Tuning a minibinder against a PepSY-like protein

The starting design is an 89-residue helical minibinder that lays its third helix across the strands of its target, a beta-lactamase-inhibitor-like PepSY-like domain-containing protein from Sphingobacteriaceae.

Target sequence: MKKLFIIPVIAGLLSTGLYANAAVKNVKDDDGSRVSYSVINQFKADFRDAKNVTWTITDNCQKAEFILNGVKTTAFYNFSGDFMGTTERVAYSAVSERAQKEIAAKYKGYAVGDVIKLQTTESTQLFVDLKNDKEEVLVRVSPTSTVSFFQQVK

Starting design: GDEEVERMEEELDRLWDDLERLLREVPDLTDEEVDRRIKNLVSRTQSLYRRLLKQTGSPYGRMVLMYLINFAFNLQVRLVLYEERRGQR

Computed backbone of the complex, before any changes:
Amino acid sequence: MKKLFIIPVIAGLLSTGLYANAAVKNVKDDDGSRVSYSVINQFKADFRDAKNVTWTITDNCQKAEFILNGVKTTAFYNFSGDFMGTTERVAYSAVSERAQKEIAAKYKGYAVGDVIKLQTTESTQLFVDLKNDKEEVLVRVSPTSTVSFFQQVK
Amino acid sequence: GDEEVERMEEELDRLWDDLERLLREVPDLTDEEVDRRIKNLVSRTQSLYRRLLKQTGSPYGRMVLMYLINFAFNLQVRLVLYEERRGQR
Repeated sequence: MKKLFIIPVIAGLLSTGLYANAAVKNVKDDDGSRVSYSVINQFKADFRDAKNVTWTITDNCQKAEFILNGVKTTAFYNFSGDFMGTTERVAYSAVSERAQKEIAAKYKGYAVGDVIKLQTTESTQLFVDLKNDKEEVLVRVSPTSTVSFFQQVK
Repeated sequence: GDEEVERMEEELDRLWDDLERLLREVPDLTDEEVDRRIKNLVSRTQSLYRRLLKQTGSPYGRMVLMYLINFAFNLQVRLVLYEERRGQR
């Protein structure tokens, strides 16, 4: 049997280095000098027009916050330097009309909060914050506009 | 063989259960406690991945590997969203 077709779909999380690089743990807000040159160079290649770049190293990741074409964006890398995705805030109008109707039907009386666009190498997904007097939830909108419960917030 | 893969699939089921429990508990946990739980899940996922890579000779082994990759993707999305929501913009 040939094993030529390994599916390395999510290299970042499956990397052995995600938490092995704890020595670069974040102790301040701007950690750009503690991020390896290879990660910074990959970031510059991926986001050539990024402006106002600030790096933060947390217990879980290395993240760059920046402005790309006027939009606040965050890029996430593991401690091995592998790309994990980007986030940005988007308008509710980015959610398709079909998905908006499904949200309105399933979550009557909920106010729409932030909408987060998460982009990975595999997909783009939208996460919509919804709250009423009793609870706050996060719902996922799939690339095919399917609305599903994702997480209880409160 | 396939008996080994079945035991690995059971480990994956436990990883899903533990992730679901963490997600219910997040509102009541400190960031440090959440970080510990995430580290535990990541470590167990990586260990299972390395062992399951040795089982790709069978269709069942390849199928469970695909399920594990899907789990790892789900865990990564939740980690990214956790870091996004707790950080200042």

The binder's Val77, Val80 and Leu81 rest on a hydrophobic target surface that includes Phe76, Met84, Leu118, Phe127 and Phe150. Beside them, binder Glu84 and Arg85 form salt bridges, while the second helix meets target Leu13 and Leu14. Every structure and binding outcome here comes from computation rather than measurement. Each candidate mutates the best binder so far, called the reference.

1. Q: What does mutating leucine 81 to isoleucine do? A: It is predicted to boost binding and becomes the reference. This third-helix position keeps target Phe127 and Phe150 but gives up Ile116 and Leu118, so the contacts do not readily explain the gain.

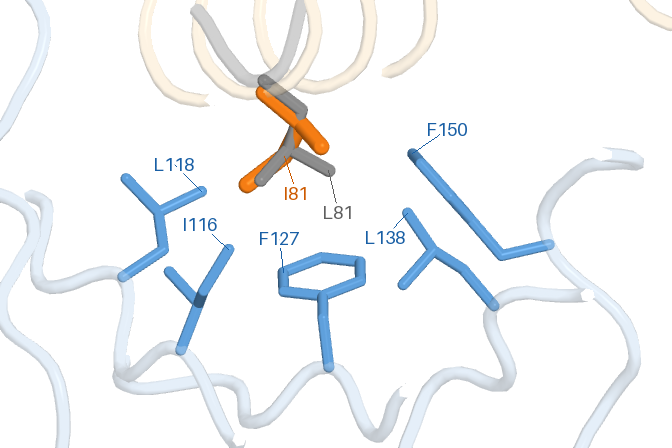
Leucine 81 to isoleucine near target Phe127 and Phe150, with the old side chain gray, the new one orange and target residues blue. Here and below, any dashes link polar atoms that lie close in one sampled model; the text follows the consensus of the predictions, so the two can differ.

2. Q: What about valine 80 to serine with isoleucine 81 to histidine? A: Predicted binding is far weaker, and the model cannot place the binder reliably. The original pair covers target Phe76, Met84, Phe127 and Phe150, an oily surface that probably suits polar side chains poorly.

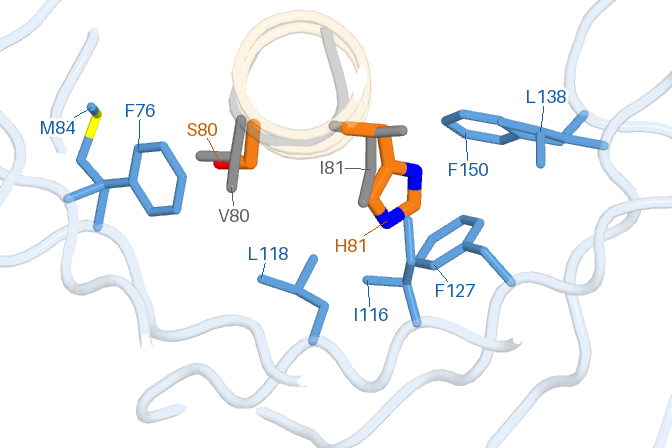
Valine 80 to serine and isoleucine 81 to histidine, overlaid on the reference pose near target Phe76 and Phe127.

3. Q: How does glutamine 76 to glutamate fare with glutamate 84 to tyrosine? A: This candidate is far less likely to bind, by the model, and has no dependable pose. In the reference, Gln76 hydrogen-bonds to the target backbone at Gly12 and Leu13, and Glu84 pairs with target Arg89. Glutamate cannot donate hydrogen bonds as glutamine does, which may matter, but the mutations are not separated.

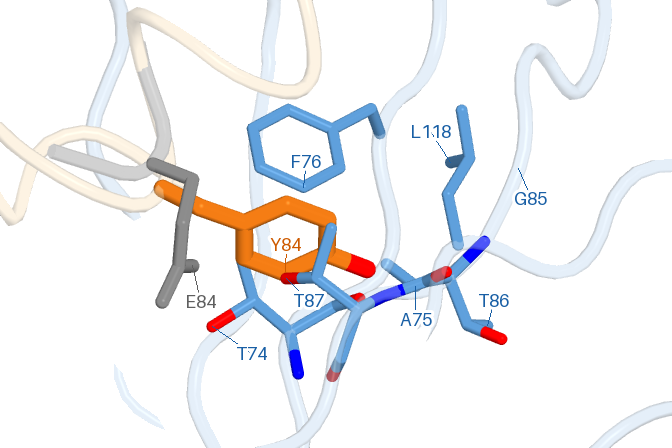
Glutamate 84 to tyrosine, overlaid on the reference pose near target Phe76 and Thr87.

4. Q: Suppose we change glutamate 84 to alanine and arginine 85 to proline? A: The pair is expected to reduce affinity. Salt bridges to target Arg89, Asp129 and Glu136 disappear, along with packing against Ile116, Leu138 and Val153. Pro85 meets target Glu65 and Thr74 instead, and may also distort its own helix.

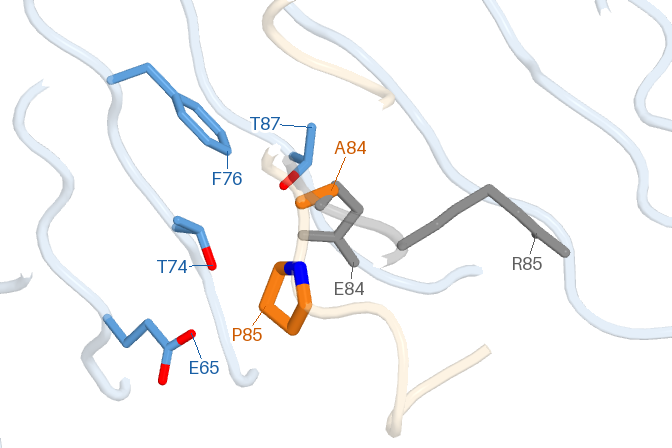
Glutamate 84 to alanine and arginine 85 to proline near target Glu65 and Thr87, with the reference overlaid on the new pose.

5. Q: And methionine 66 to leucine with glutamate 84 to tyrosine? A: Predicted binding is about the same, so the reference stays. Neither side chain at 66 steadily touches the target. Tyr84 retains packing against target Thr87 and Ile116 without glutamate's hydrogen bond or salt bridge, suggesting those polar links are dispensable.

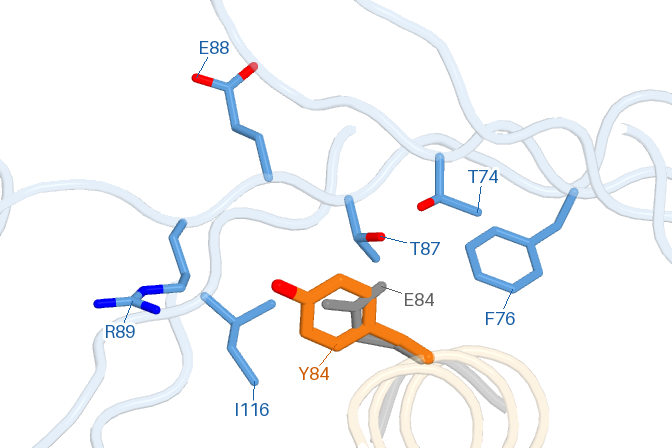
Glutamate 84 to tyrosine beside target Thr87, Arg89 and Ile116.

6. Q: What follows from tyrosine 49 to valine, on the second helix? A: Expected affinity hardly moves. Valine loses target Ile10 but still reaches Leu14, so a smaller hydrophobic group seems sufficient.

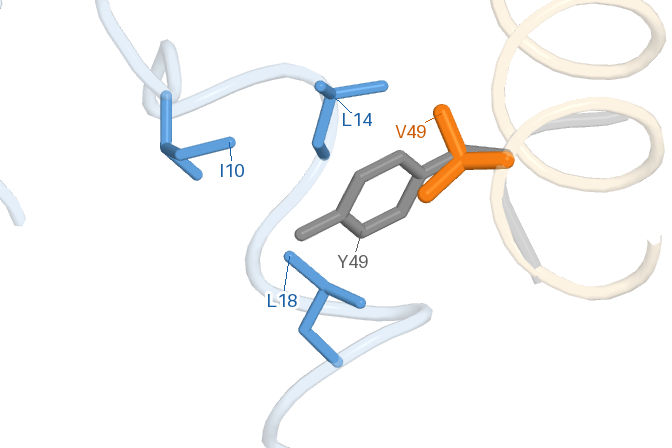
Tyrosine 49 to valine near target Ile10 and Leu14.

7. Q: What if glutamate 84 to tyrosine accompanies arginine 85 to asparagine? A: Together they are predicted to diminish binding. Tyr84 lies against target Phe76, Thr87 and Ile116, while the short Asn85 loses arginine's salt bridges and only grazes target Ile116 and Leu138. Since candidate 5 tolerates Tyr84, lost reach at 85 is a plausible cause.

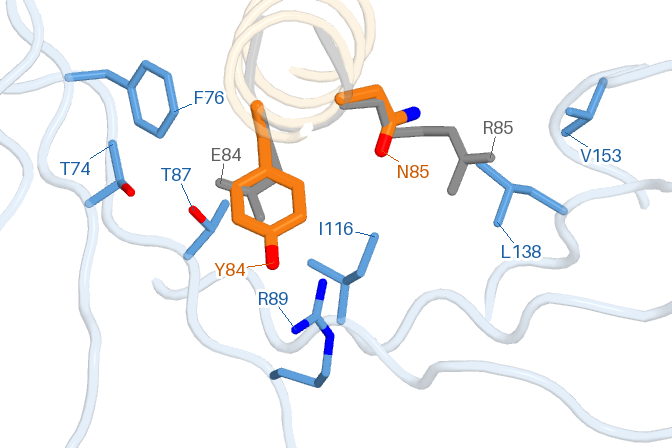
Glutamate 84 to tyrosine and arginine 85 to asparagine near target Thr87, Ile116 and Leu138.

8. Q: How about glutamate 84 to tyrosine with glutamine 88 to asparagine? A: The model finds binding about equally likely. Tyr84 again rests on target Thr87 and Ile116. Position 88 exchanges packing against target Arg89 for a faint touch on Lys72, apparently at little cost.

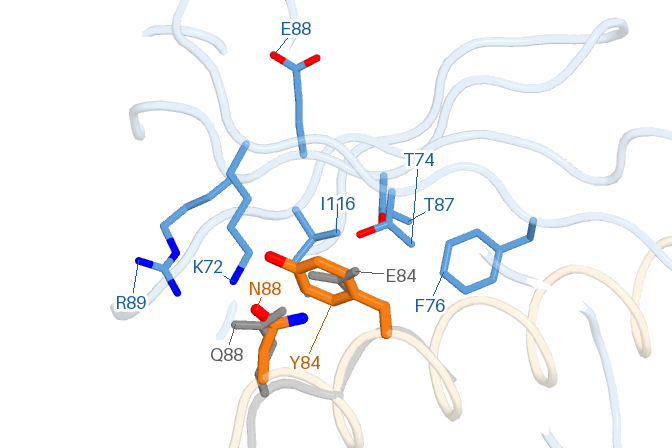
Glutamate 84 to tyrosine and glutamine 88 to asparagine near target Lys72, Thr87 and Arg89.

9. Q: What comes of glutamine 46 to arginine? A: Predicted binding holds level. Arginine keeps the hydrogen bond to the backbone of target Leu13, while losing the one to Ser15 and the packing against Leu14.

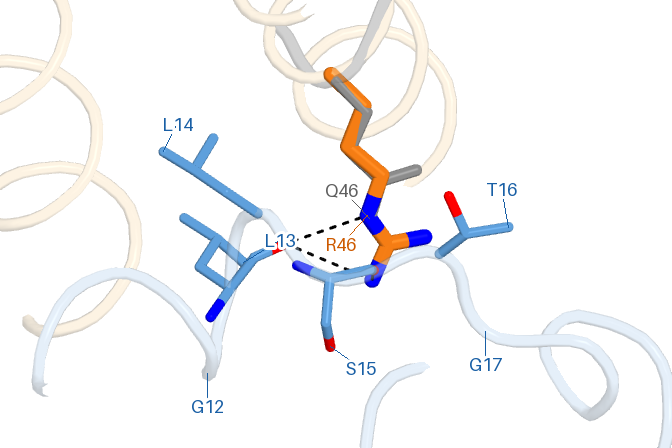
Glutamine 46 to arginine beside target Leu13, Leu14 and Ser15.

10. Q: And glutamine 46 to tyrosine with leucine 75 to glutamine? A: These are expected to reduce affinity sharply. Position 46 loses its hydrogen bonds to the target backbone, and 75 its hydrophobic contact with target Leu13. The binder shifts, bringing its first helix against target Lys3 and Ile6, so the grip around Leu13 may help set the pose.

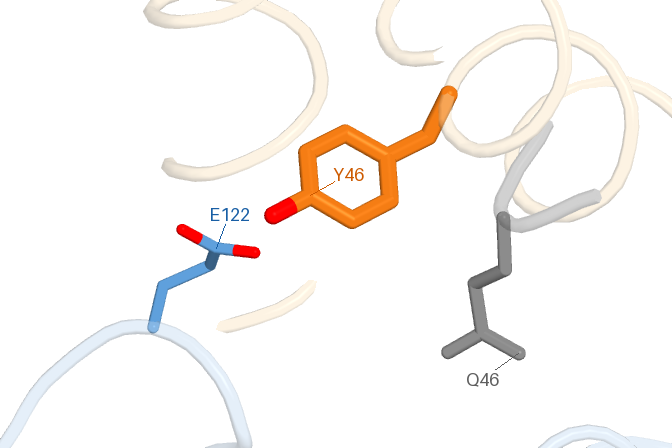
Glutamine 46 to tyrosine near target Glu122, with the reference overlaid on the new pose.

11. Q: What happens with leucine 23 to glutamine plus glutamate 84 to tyrosine? A: Predicted binding is stronger, and both mutations enter the reference. On the first helix, Leu23 only skims the target, whereas Gln23 contacts target Phe149 and forms a backbone-to-backbone hydrogen bond with Gln152. Tyr84 trades glutamate's polar links for added packing against target Phe76. Closer first-helix contact may help, though neither mutation is tested alone.

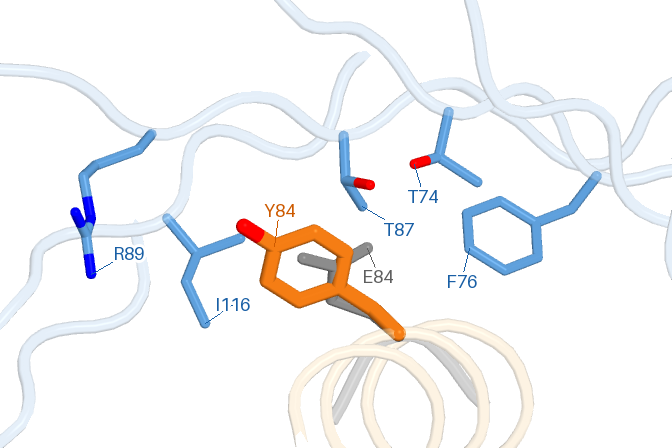
Glutamate 84 to tyrosine among target Phe76, Thr87 and Ile116.

12. Q: Where do glutamine 46 to methionine and tyrosine 49 to phenylalanine lead? A: Expected affinity is much the same as the new reference's. Met46 swaps a hydrogen bond to the target backbone for packing against Ile10 and Leu14, and position 49 moves from target Leu14 to Ile10. Hydrophobic contact may offset the lost bond.

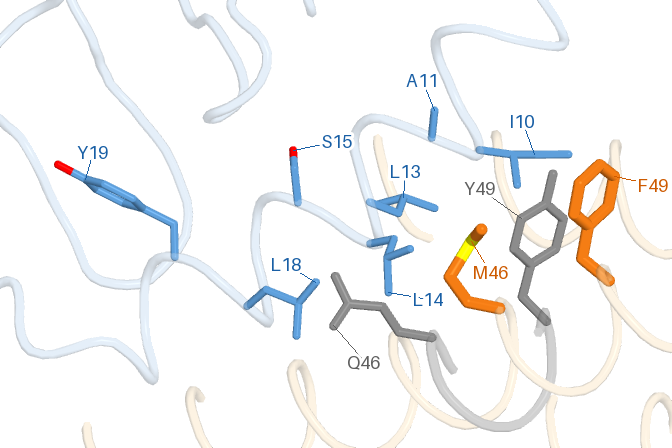
Glutamine 46 to methionine and tyrosine 49 to phenylalanine near target Ile10 and Leu14.

13. Q: What about phenylalanine 73 to tyrosine with arginine 78 to phenylalanine? A: The pair is expected to enhance affinity and is carried forward. With its added hydroxyl, Tyr73 hydrogen-bonds to target Thr120, Ser123 and Gln125 while staying against Glu122. Phe78 loses arginine's bond to the backbone of target Phe150 but lies against both Phe150 and Gln151. Either mutation, or both, could supply the gain.

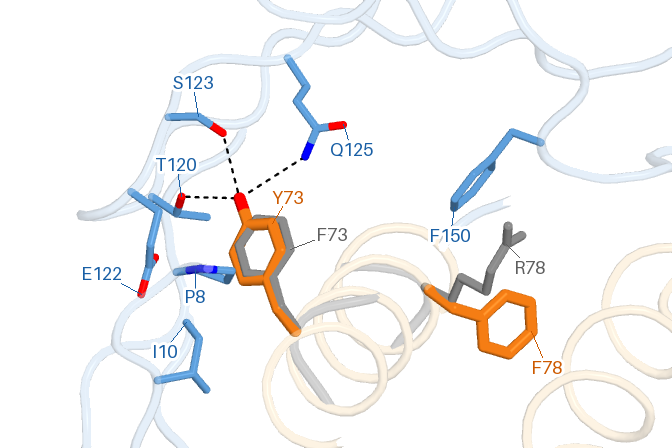
Phenylalanine 73 to tyrosine and arginine 78 to phenylalanine near target Thr120, Ser123, Gln125 and Phe150.

14. Q: Suppose we mutate lysine 39 to leucine and arginine 85 to methionine? A: Predicted binding is essentially unchanged. Salt bridges to target Asp59 and Glu136 vanish, but Met85 still reaches target Leu138 and Val153. Compared with proline and asparagine, this suggests that length matters more than charge at 85.

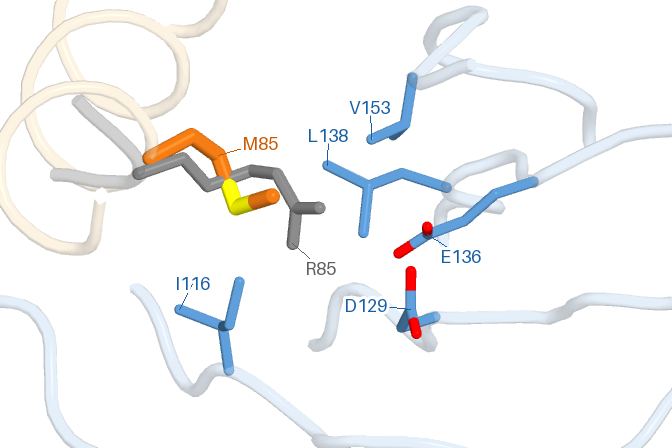
Arginine 85 to methionine near target Glu136, Leu138 and Val153.

15. Q: How does aspartate 35 to alanine fare with lysine 39 to arginine? A: The candidate is about as likely to bind, by the model. Ala35 removes a like charge near target Asp59 but loses a hydrogen bond to Asn60, and position 39 leaves its salt bridge with target Asp59 for Tyr19. These effects may cancel.

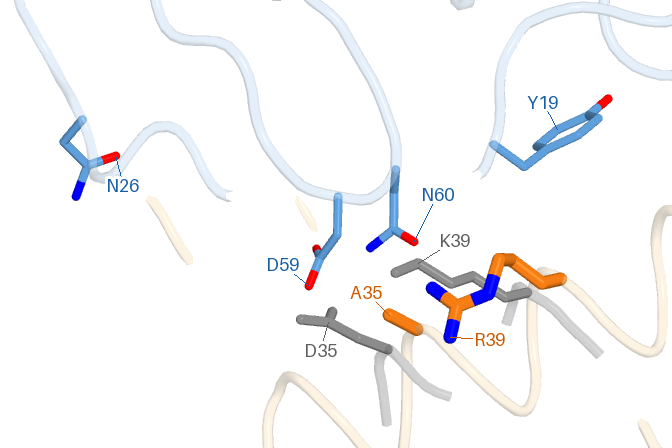
Aspartate 35 to alanine and lysine 39 to arginine near target Tyr19, Asp59 and Asn60.

16. Q: What does isoleucine 69 to tryptophan do? A: It leaves predicted binding about where it is. The larger side chain contacts target Leu14 instead of Pro8, exchanging one hydrophobic partner for another.

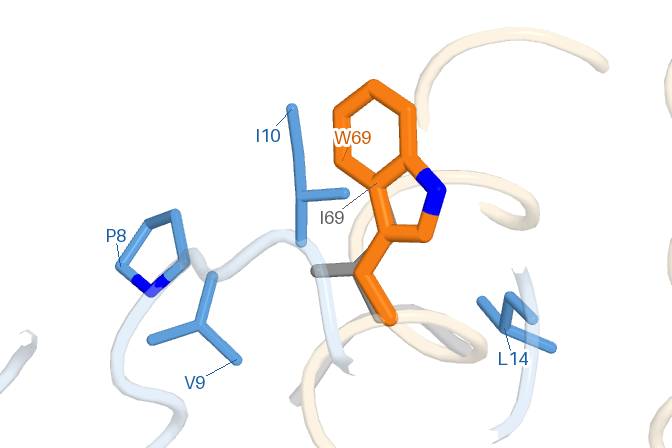
Isoleucine 69 to tryptophan near target Pro8 and Leu14.

The best design overall is candidate 13, with predicted binding far stronger than the start's. It carries the new residues Gln23, Tyr73, Phe78, Ile81 and Tyr84.

Final design: GDEEVERMEEELDRLWDDLERLQREVPDLTDEEVDRRIKNLVSRTQSLYRRLLKQTGSPYGRMVLMYLINFAYNLQVFLVIYEYRRGQR

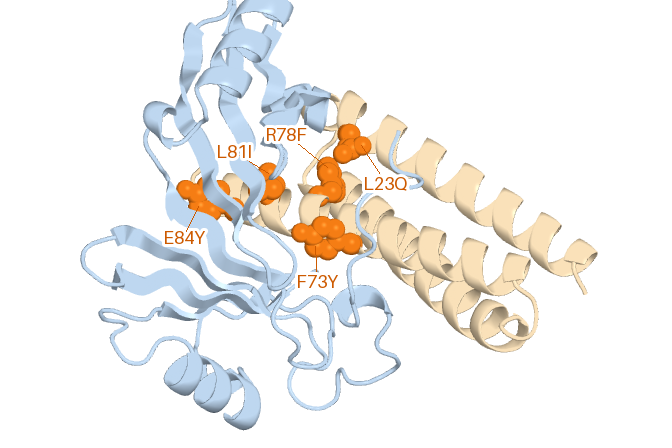
The final complex, with the target pale blue, the binder pale orange and side chains that differ from the start as orange spheres.

The predictions favor a third helix with hydrophobic Val77, Val80 and Ile81 against the target's strands. Around that core, the best binder has aromatic rings at 78 and 84, a hydrogen-bonding tyrosine at 73 and a long side chain, charged or not, at 85. Its Glu83 hydrogen-bonds to target Thr58 and Asn60, Gln23 holds the backbone of a target strand, and Leu75 and Gln76 cover target Leu13. Binder positions 35, 39, 49 and 69 appear more forgiving.

The computed results argue against polar residues at 80 and 81 together, glutamate at 76 alongside Tyr84, tyrosine at 46 with glutamine at 75, and proline or asparagine at 85 in the combinations tried.